# A nanobody interface on small nuclear ribonucleoprotein E

Target, small nuclear ribonucleoprotein E from Mesangiospermae: MASTKVQRIMTQPINLIFRFLQSKARIQIWLFEQKDLRIEGRIIGFDEYMNLVLDEAEEINIKKDTRKSLGRILLKGDNITLMMNTGK

Starting nanobody (VHH): EVQLVESGGGVVQPGGSLRLSCAASGFTISDYNMAWYRQAAGIERELIASILSKGTQLYVDSVKGRFTISRDNSENTMYLQMNSLRAEDTGLYYCARFDVYEPDLIYWGQGTLVTVSS

Predicted starting complex, target first:
Amino acid sequence: MASTKVQRIMTQPINLIFRFLQSKARIQIWLFEQKDLRIEGRIIGFDEYMNLVLDEAEEINIKKDTRKSLGRILLKGDNITLMMNTGK
Amino acid sequence: EVQLVESGGGVVQPGGSLRLSCAASGFTISDYNMAWYRQAAGIERELIASILSKGTQLYVDSVKGRFTISRDNSENTMYLQMNSLRAEDTGLYYCARFDVYEPDLIYWGQGTLVTVSS
């Protein structure tokens, strides 16, 4: 399982996304210019622009410590700041 | 009608090489993400390599450096060159087409068997 540190400094982003898809990892995604909300889900599709289709997605409000089920969503790659494997 | 036909499987010794082909019809392969999966007995199909619509090639760690995915758009055919084969590479190999925006709509071939015998 790749660590967040390796993801930041060594791996091309598209290869990491492929690895997450292959391993069926549940990942947490930090959003560009959104500090209170994060997205968590399982990557089931992606393209070369890092647009992601996430399944079983949840919106996480880290300020309120709450979760909201989103189901299946498309997340545009330009909104992604960070991705990390939750280990789940 | 979308059809994918795999070929090139066979019996090889460990360390050997084999080239798989996936002939596609009913669509243009460069418009889609294409992939190779493999299935050992009693295990779910596992993704091993993909070539994305723009040509980016992706591999899982277990085959990286040994397998090469490619395509010939003029022949509408995808390939998997498998080198340095190991016993754990034995299985039924499938080519697949999927769309980023319709990921549940995966089209499969019937598979081609690769046996790496020690």
């Amino acid at each position: 399982m790749a660590s967040t540190k390796v993801q930041r400094i060594m791996t091309q982003p598209i290869n990491l996304i492929f690895r997450f898809l292959q391993s069926k990892a549940r990942i947490q995604i930090w959003l560009f210019e959104q500090k209170d909300l994060r997205i968590e889900g399982r990557i089931i599709g992606f393209d070369e622009y890092m647009n992601l289709v996430l399944d079983e997605a949840e919106e996480i409000n880290i300020k309120k410590d709450t979760r909201k089920s989103l189901g299946r969503i498309l997340l545009k790659g330009d909104n992604i700041t960070l991705m990390m494997n939750t280990g789940k | 009608e979308v059809q994918l036909v795999e070929s090139g499987g066979g019996v090889v010794q460990p360390g050997g090489s084999l080239r798989l082909s996936c002939a596609a019809s009913g669509f243009t392969i460069s418009d889609y993400n294409m992939a190779w999966y493999r299935q050992a007995a009693g295990i779910e199909r596992e993704l091993i390599a993909s070539i994305l619509s723009k040509g980016t090639q992706l591999y899982v760690d277990s085959v990286k450096g040994r397998f090469t995915i490619s395509r010939d758009n003029s022949e509408n055919t995808m390939y998997l060159q498998m080198n340095s084969l190991r016993a754990e590479d034995t299985g039924l190999y499938y080519c697949a087409r999927f769309d980023v925006y319709e990921p549940d709509l995966i089209y499969w071939g019937q598979g081609t068997l690769v046996t790496v015998s020690s």

The site combined a helical face of the target, bearing Ile14, Phe18 and Leu21, with strand residues including Ile44, Phe46, Val53 and Leu74. Beside these nonpolar groups lay the acidic Asp47 and Glu48 and the basic Arg19, Lys24 and Arg72. The nanobody's CDR2 loop spanned the helix and Glu48, CDR1 and CDR3 met the strands, and framework residues lay along the helix. Numbering is sequential in each chain and follows no antibody scheme.

All structures and effects on binding were computed by a predictive model, and none was measured. Each round made replacements in the template, the best design up to that point.

## The CDR2 surface and its neighbouring loops

In round 1, Leu52Arg + Tyr101Ile + Pro103Tyr scored far below the starting template. Binder Leu52 had rested against target Glu48, Tyr101 had hydrogen-bonded to target Asp47 and touched Leu74, and Pro103 had covered target Ile44 and Val53. An arginine near Glu48 might seem complementary, but the model could not place the variant reliably, leaving no evidence of a new salt bridge.

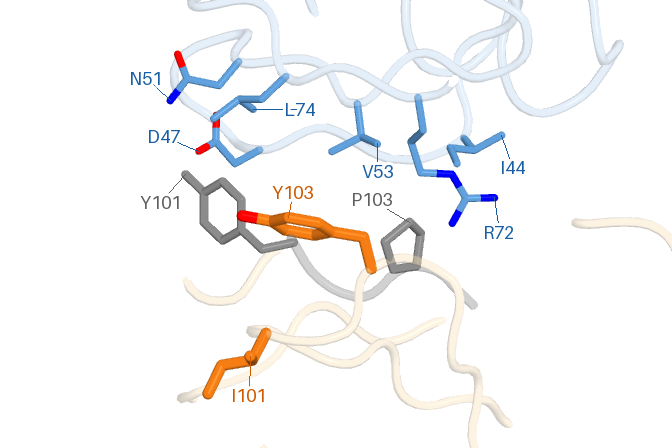
Pro103Tyr and Tyr101Ile overlaid on the template's pose, with old side chains gray, new ones orange and target residues, including Ile44, Asp47, Val53 and Leu74, blue. Throughout, dashed lines are the polar contacts of just the one model drawn; some don't hold up in repeat predictions, and the text doesn't count them.

Round 2 introduced Leu58Asn + Pro103Leu, and predicted affinity decreased. Binder Leu58 had sat among target Ile14, Asn15, Phe18 and Phe46. A polar amide plausibly suited this largely hydrophobic patch less well, although the variant's position was uncertain and the proline against target Ile44 and Val53 had also been replaced.

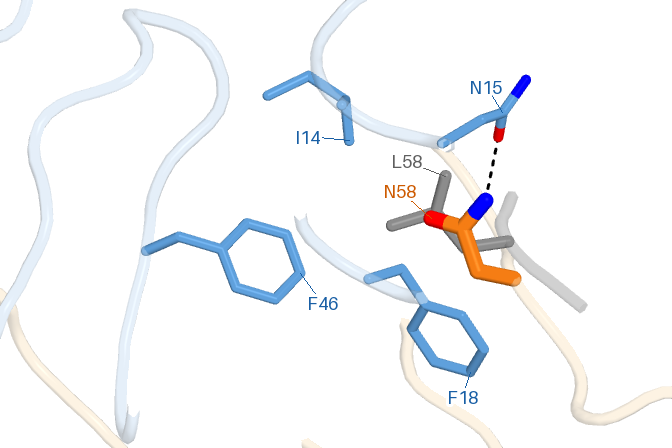
Leu58Asn beside target Ile14, Asn15, Phe18 and Phe46.

With Gly55Arg + Leu58His + Asp104Asn, round 3 gave a design much less likely to bind, by the model. In the template, the backbone of Gly55 hydrogen-bonded to target Glu48, and Asp104 formed a salt bridge with target Arg72. No dependable complex emerged. Restricting a flexible glycine, making position 58 more polar and removing the charge at 104 could each have contributed.

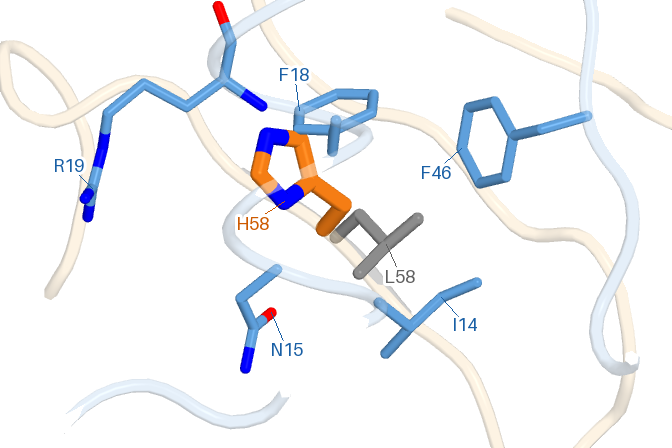
Leu58His overlaid on the template's pose, near target Ile14, Phe18, Arg19 and Phe46.

Leu52Ile + Tyr101Ile + Asp104Glu, in round 4, was expected to reduce affinity. Binder position 52 stayed hydrophobic and 104 stayed acidic, whereas isoleucine at 101 lacked the tyrosine's ability to hydrogen-bond to target Asp47. Without a trustworthy structure, that difference could not be separated from the altered side-chain shapes.

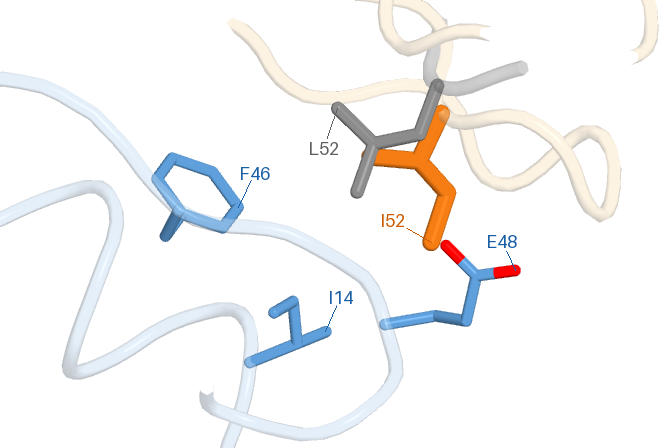
Leu52Ile with target Ile14, Phe46 and Glu48.

Round 5, Leu52Trp + Asp104Tyr, scored below the template. Bulky aromatics replaced both the leucine against target Glu48 and the aspartate paired with target Arg72. Crowding or loss of the charge pair may have been responsible, but the new contacts could not be assigned.

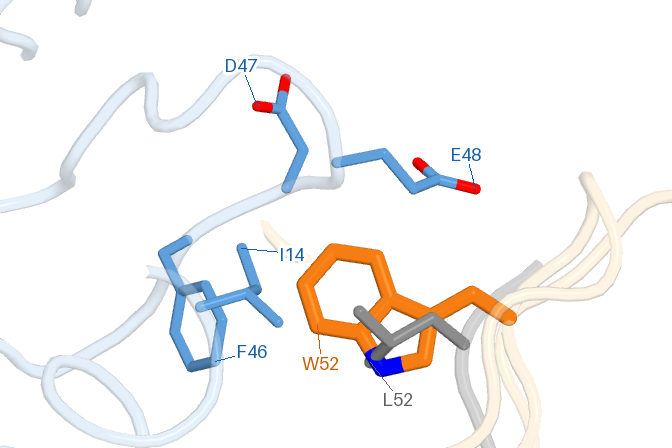
Leu52Trp among target Ile14, Phe46, Asp47 and Glu48.

For Leu52Thr + Leu58Ile, in round 6, predicted affinity decreased sharply. Both new side chains branch close to the backbone, so they may have been unable to follow the leucines onto target Glu48 and the patch around Phe18. The binding geometry was unresolved, and neither replacement was tested alone.

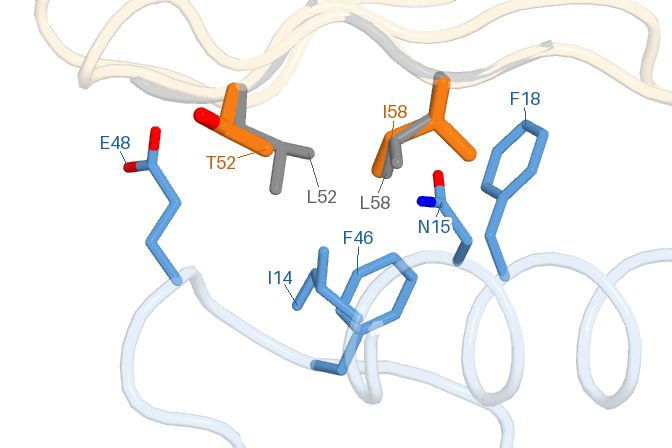
Leu58Ile and Leu52Thr overlaid on the template's pose, near target Ile14, Phe18, Phe46 and Glu48.

Round 7 combined Ser53Thr + Leu58Gly, which was expected to hurt binding. Binder Ser53 had only grazed target Glu48, while Leu58 had bridged the target's helix and Phe46. Removing that side chain seemed the likelier cause, though the model settled on no clear arrangement.

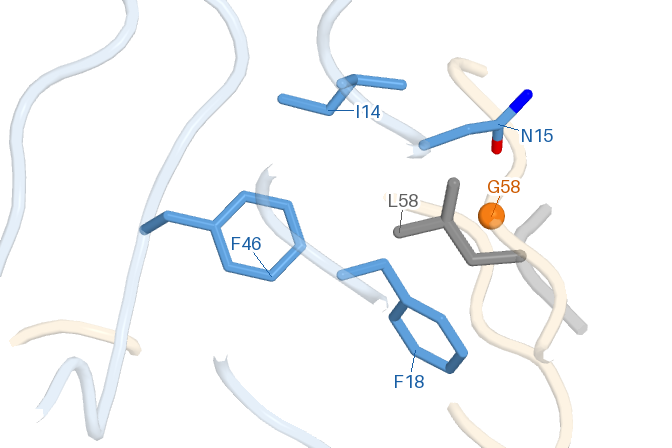
Leu58Gly facing target Ile14, Asn15, Phe18 and Phe46.

In round 8, Ile29Phe + Lys54Asn + Leu58Asn scored far below the template, still the starting sequence. Binder Ile29 had made no consistent target contact, and Lys54 had lain against target Glu48 and Tyr49. The variant was not reliably positioned. As in round 2, an amide at 58 may have been costly, and the larger residue at 29 might have disturbed CDR1 indirectly.

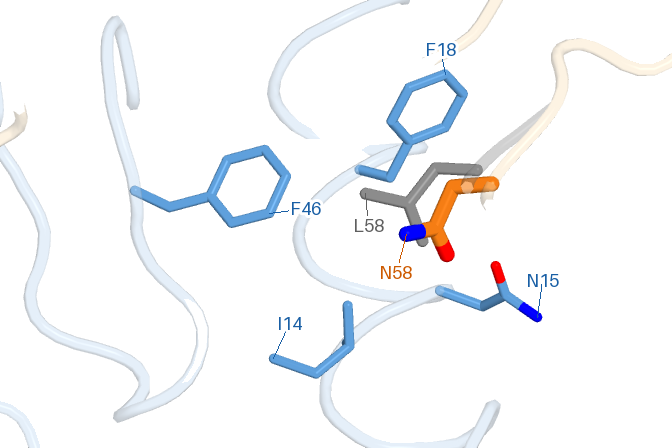
Leu58Asn with target Ile14, Asn15, Phe18 and Phe46.

## Around target Phe18, Phe46 and Glu48

Round 9 introduced Ser50Leu + Ser53Met + Phe98Trp, and predicted affinity increased. Binder Ser50 had touched target Phe18 alone, whereas Leu50 reached both Phe18 and Phe46. Trp98 met target Leu21, where Phe98 had lacked a steady partner, and Met53 only brushed target Asp47 and Glu48. Fuller hydrophobic coverage apparently outweighed the loss of binder Glu44's salt bridge to target Lys24 and binder Leu47's contact with target Gln22. All three replacements entered the template, their individual contributions unknown.

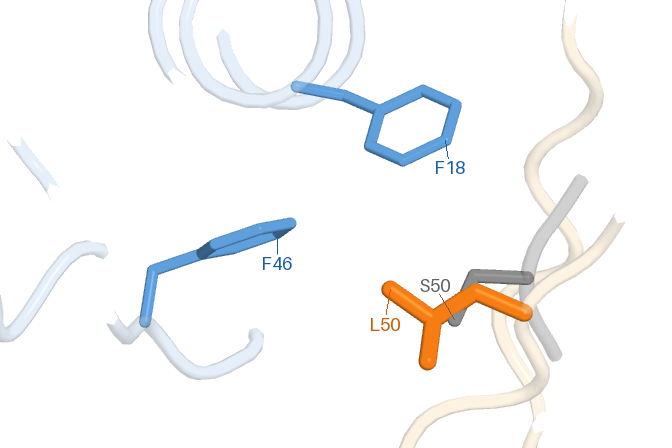
Ser50Leu beside target Phe18 and Phe46.

Leu52Ser + Lys54Asn + Thr56Asn made the round 10 design less likely to bind than this new template, by the model. Ser52 and Asn56 both hydrogen-bonded to target Glu48. However, position 52 no longer touched target Ile14 or Phe46, and position 54 gave up its hydrogen bonds to Glu48 and Tyr49. Binder Asn33 and Leu50 also lost their contacts with Phe46, although Trp98 gained one and Tyr101 bonded to target Asp47. The added polar contacts seemingly did not repay what was lost, perhaps because water competes for exposed hydrogen bonds.

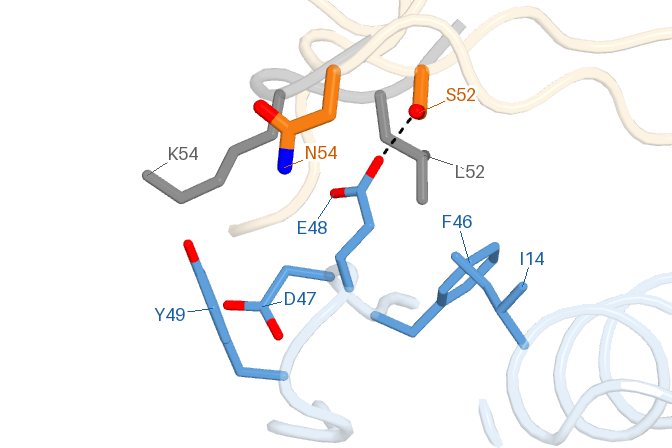
Leu52Ser and Lys54Asn near target Ile14, Phe46, Glu48 and Tyr49.

Round 11, Leu50Ser + Lys54Asn + Tyr101Glu, was expected to reduce affinity greatly. It removed the leucine spanning target Phe18 and Phe46, the lysine against Glu48 and Tyr49, and the tyrosine on Leu74. Returning to a small serine may have uncovered the target's aromatic pair, but the predicted complex was too uncertain to confirm this.

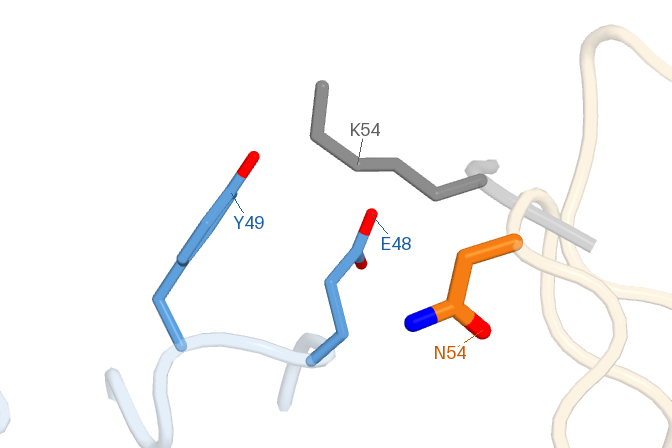
Lys54Asn next to target Glu48 and Tyr49.

Asn33Phe + Leu58Phe + Pro103Asp scored far below the template in round 12. Binder Asn33 had hydrogen-bonded to the backbone of target Phe46, which a phenyl ring cannot do. Phe58 may have been too bulky for the leucine's place, and Asp103 put a charge where proline had met target Ile44 and Val53. No well-defined binding mode was available to distinguish these explanations.

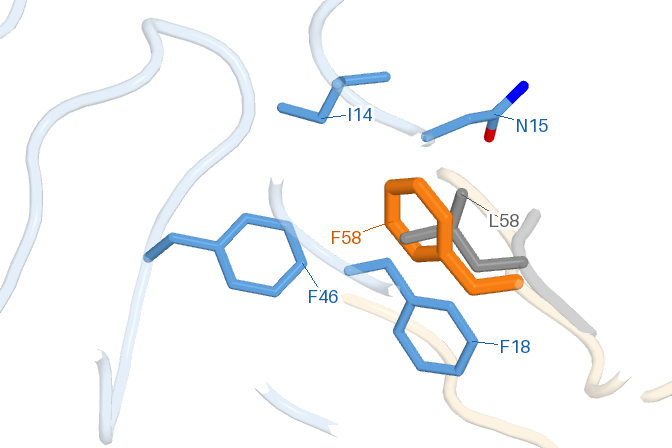
Leu58Phe among target Ile14, Asn15, Phe18 and Phe46.

## The target's strands and acidic edge

In round 13, Val100Leu + Pro103Leu was expected to enhance affinity. Binder Val100 had contacted target Phe46 and Asp47, and the longer Leu100 also reached Gly45, Asn51, Val53 and Leu74. Position 103 exchanged its packing against target Ile44 and Val53 for a backbone hydrogen bond to Arg72. Binder Trp98 extended onto target Gly45 and Phe46, while Leu52 left target Ile14 and Asp104 lost its salt bridge to Arg72. Broader coverage of the strands plausibly explained the gain, and both replacements were carried forward.

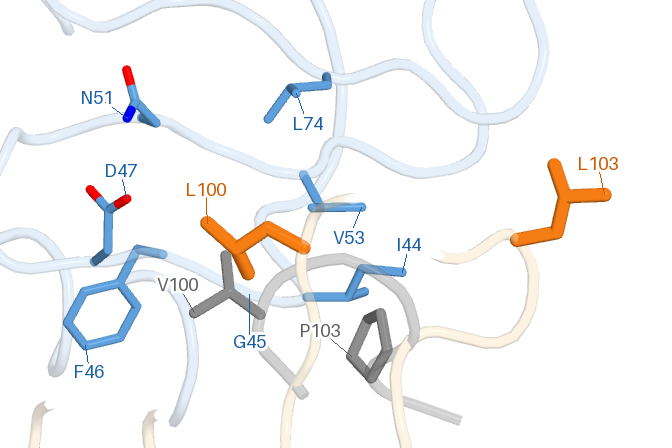
Val100Leu and Pro103Leu with target Ile44, Phe46, Asp47, Val53 and Leu74.

Round 14 tested Leu52Asp + Leu100Asp + Leu103Thr, and predicted affinity decreased steeply. Binder Leu52 had lain against target Phe46 and Glu48, Leu100 across the strands beside Asp47, and Leu103 at target Arg72. Although the variant could not be placed with confidence, the aspartates probably sacrificed nonpolar contact while bringing negative charge toward acidic target residues.

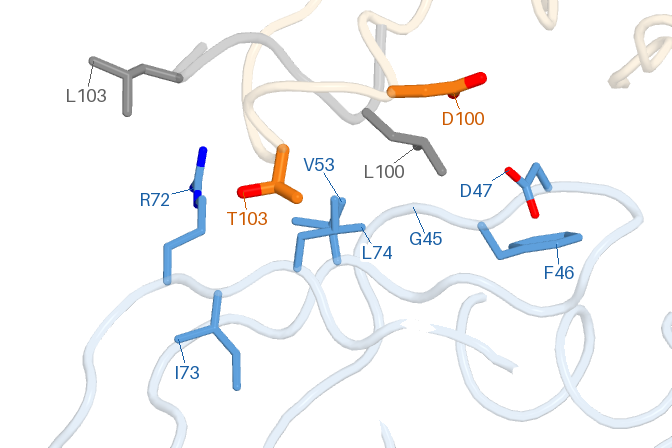
Leu100Asp and Leu103Thr overlaid on the template's pose, near target Phe46, Asp47, Val53, Arg72 and Leu74.

Leu52His + Met53Lys + Trp98Leu left the round 15 design far less likely to bind, by the model. The tryptophan had spanned target Leu21, Gly45 and Phe46, a surface that leucine might cover poorly. Histidine added polarity beside Phe46, and lysine replaced a methionine that only skimmed target Glu48 and Tyr49. The structure was too doubtful to show whether that lysine found an acidic partner.

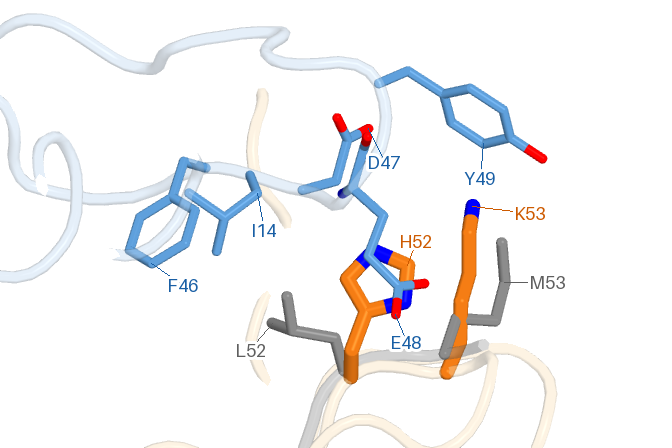
Leu52His and Met53Lys overlaid on the template's pose, near target Phe46, Asp47, Glu48 and Tyr49.

In round 16, Asn33Pro + Lys54Asn + Tyr101Glu scored above the template and took its place. Pro33 gave up the hydrogen bond to the target's Phe46 backbone, Glu101 lost the tyrosine's bond to target Lys76 and scarcely reached Leu74, and Asn54 preserved the lysine's contacts with target Glu48. These changes did not themselves explain the gain. Nearby, however, binder Leu52 and Met53 came to rest on target Asp47, and the Met53 backbone hydrogen-bonded to Glu48, suggesting that CDR2 had seated more closely. Lys54Asn + Tyr101Glu had also appeared in round 11, which pointed toward Leu50Ser as the liability there, although the backgrounds differed.

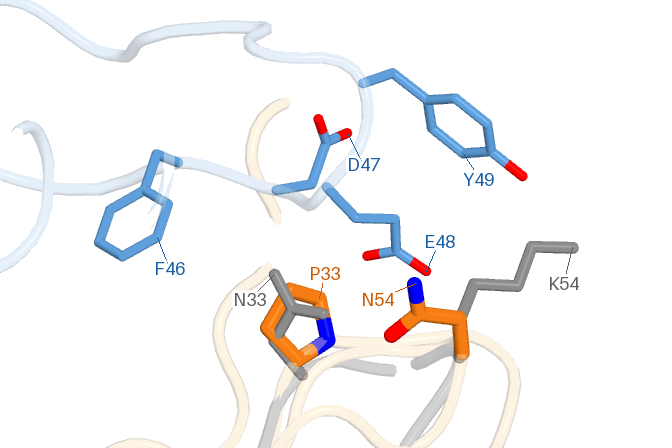
Lys54Asn and Asn33Pro beside target Phe46, Asp47, Glu48 and Tyr49.

Round 17, Leu52Trp + Met53Arg + Leu100Arg, was expected to hurt binding severely. All three template residues had touched target Asp47, with Leu52 and Leu100 also covering Phe46. The model found no convincing placement for the variant. Despite the nearby acids, these positions may have been too closely fitted for bulky or charged groups.

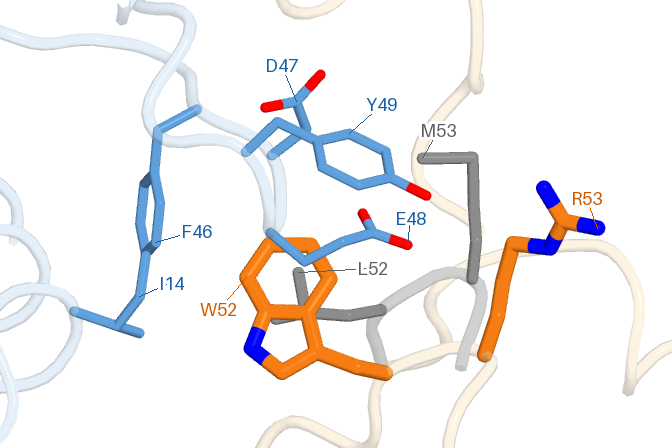
Leu52Trp and Met53Arg near target Phe46, Asp47, Glu48 and Tyr49.

With Leu52Tyr + Leu100Val + Leu103Ile, in round 18, predicted affinity decreased markedly. Valine restored the shorter side chain that had earlier reached less of the target's strands. Tyrosine added bulk against target Phe46, Asp47 and Glu48, and isoleucine may have shifted the backbone that bonded to target Arg72. These remained inferences, as the variant's contacts were undetermined.

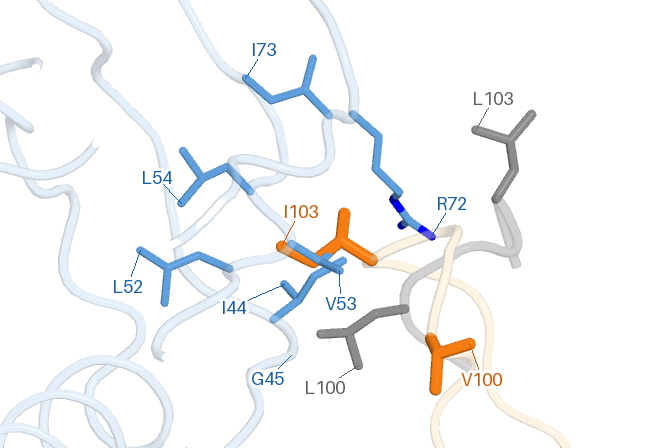
Leu100Val and Leu103Ile overlaid on the template's pose, near target Ile44, Gly45, Val53 and Arg72.

## The whole interface

The best design came from round 16 and scored far above the start. It carried Asn33Pro + Ser50Leu + Ser53Met + Lys54Asn + Phe98Trp + Val100Leu + Tyr101Glu + Pro103Leu. Its confidently predicted interface also placed binder Leu105 on target Ile44, and paired framework Glu44 and Asp61 with target Lys24 and Arg19, respectively.

Final nanobody: EVQLVESGGGVVQPGGSLRLSCAASGFTISDYPMAWYRQAAGIERELIALILMNGTQLYVDSVKGRFTISRDNSENTMYLQMNSLRAEDTGLYYCARWDLEELDLIYWGQGTLVTVSS

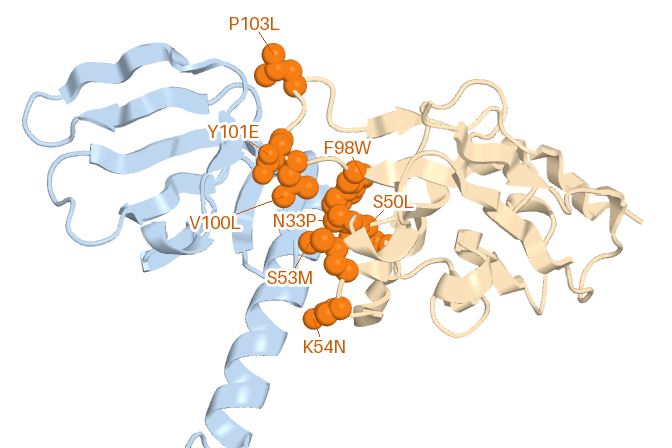
The final complex, with the target pale blue, the binder pale orange and side chains that differ from the start as orange spheres.

The predictions favored broad nonpolar coverage centred on target Phe46. On the binder, this meant leucines at 50 and 58 toward target Phe18, leucine at 52 alongside target Asp47 and Glu48, a large aromatic at 98 reaching target Leu21, and leucine at 100 extending to target Val53 and Leu74. Backbone hydrogen bonds complemented this packing, from binder 53 and 54 to target Glu48 and from binder 103 to target Arg72. The hydrogen bonds of binder Asn33 and Tyr101 and the salt bridge of Asp104 appeared dispensable.

The predictions disfavored every variant that replaced binder Leu52 or Leu58, even with another hydrophobic residue. They also disfavored those that shrank Leu50, Trp98 or Leu100, or placed charges at 52, 53 or 100, including positive ones near the target's acids. Because replacements always came in groups, these preferences were better supported as a pattern than at any single position.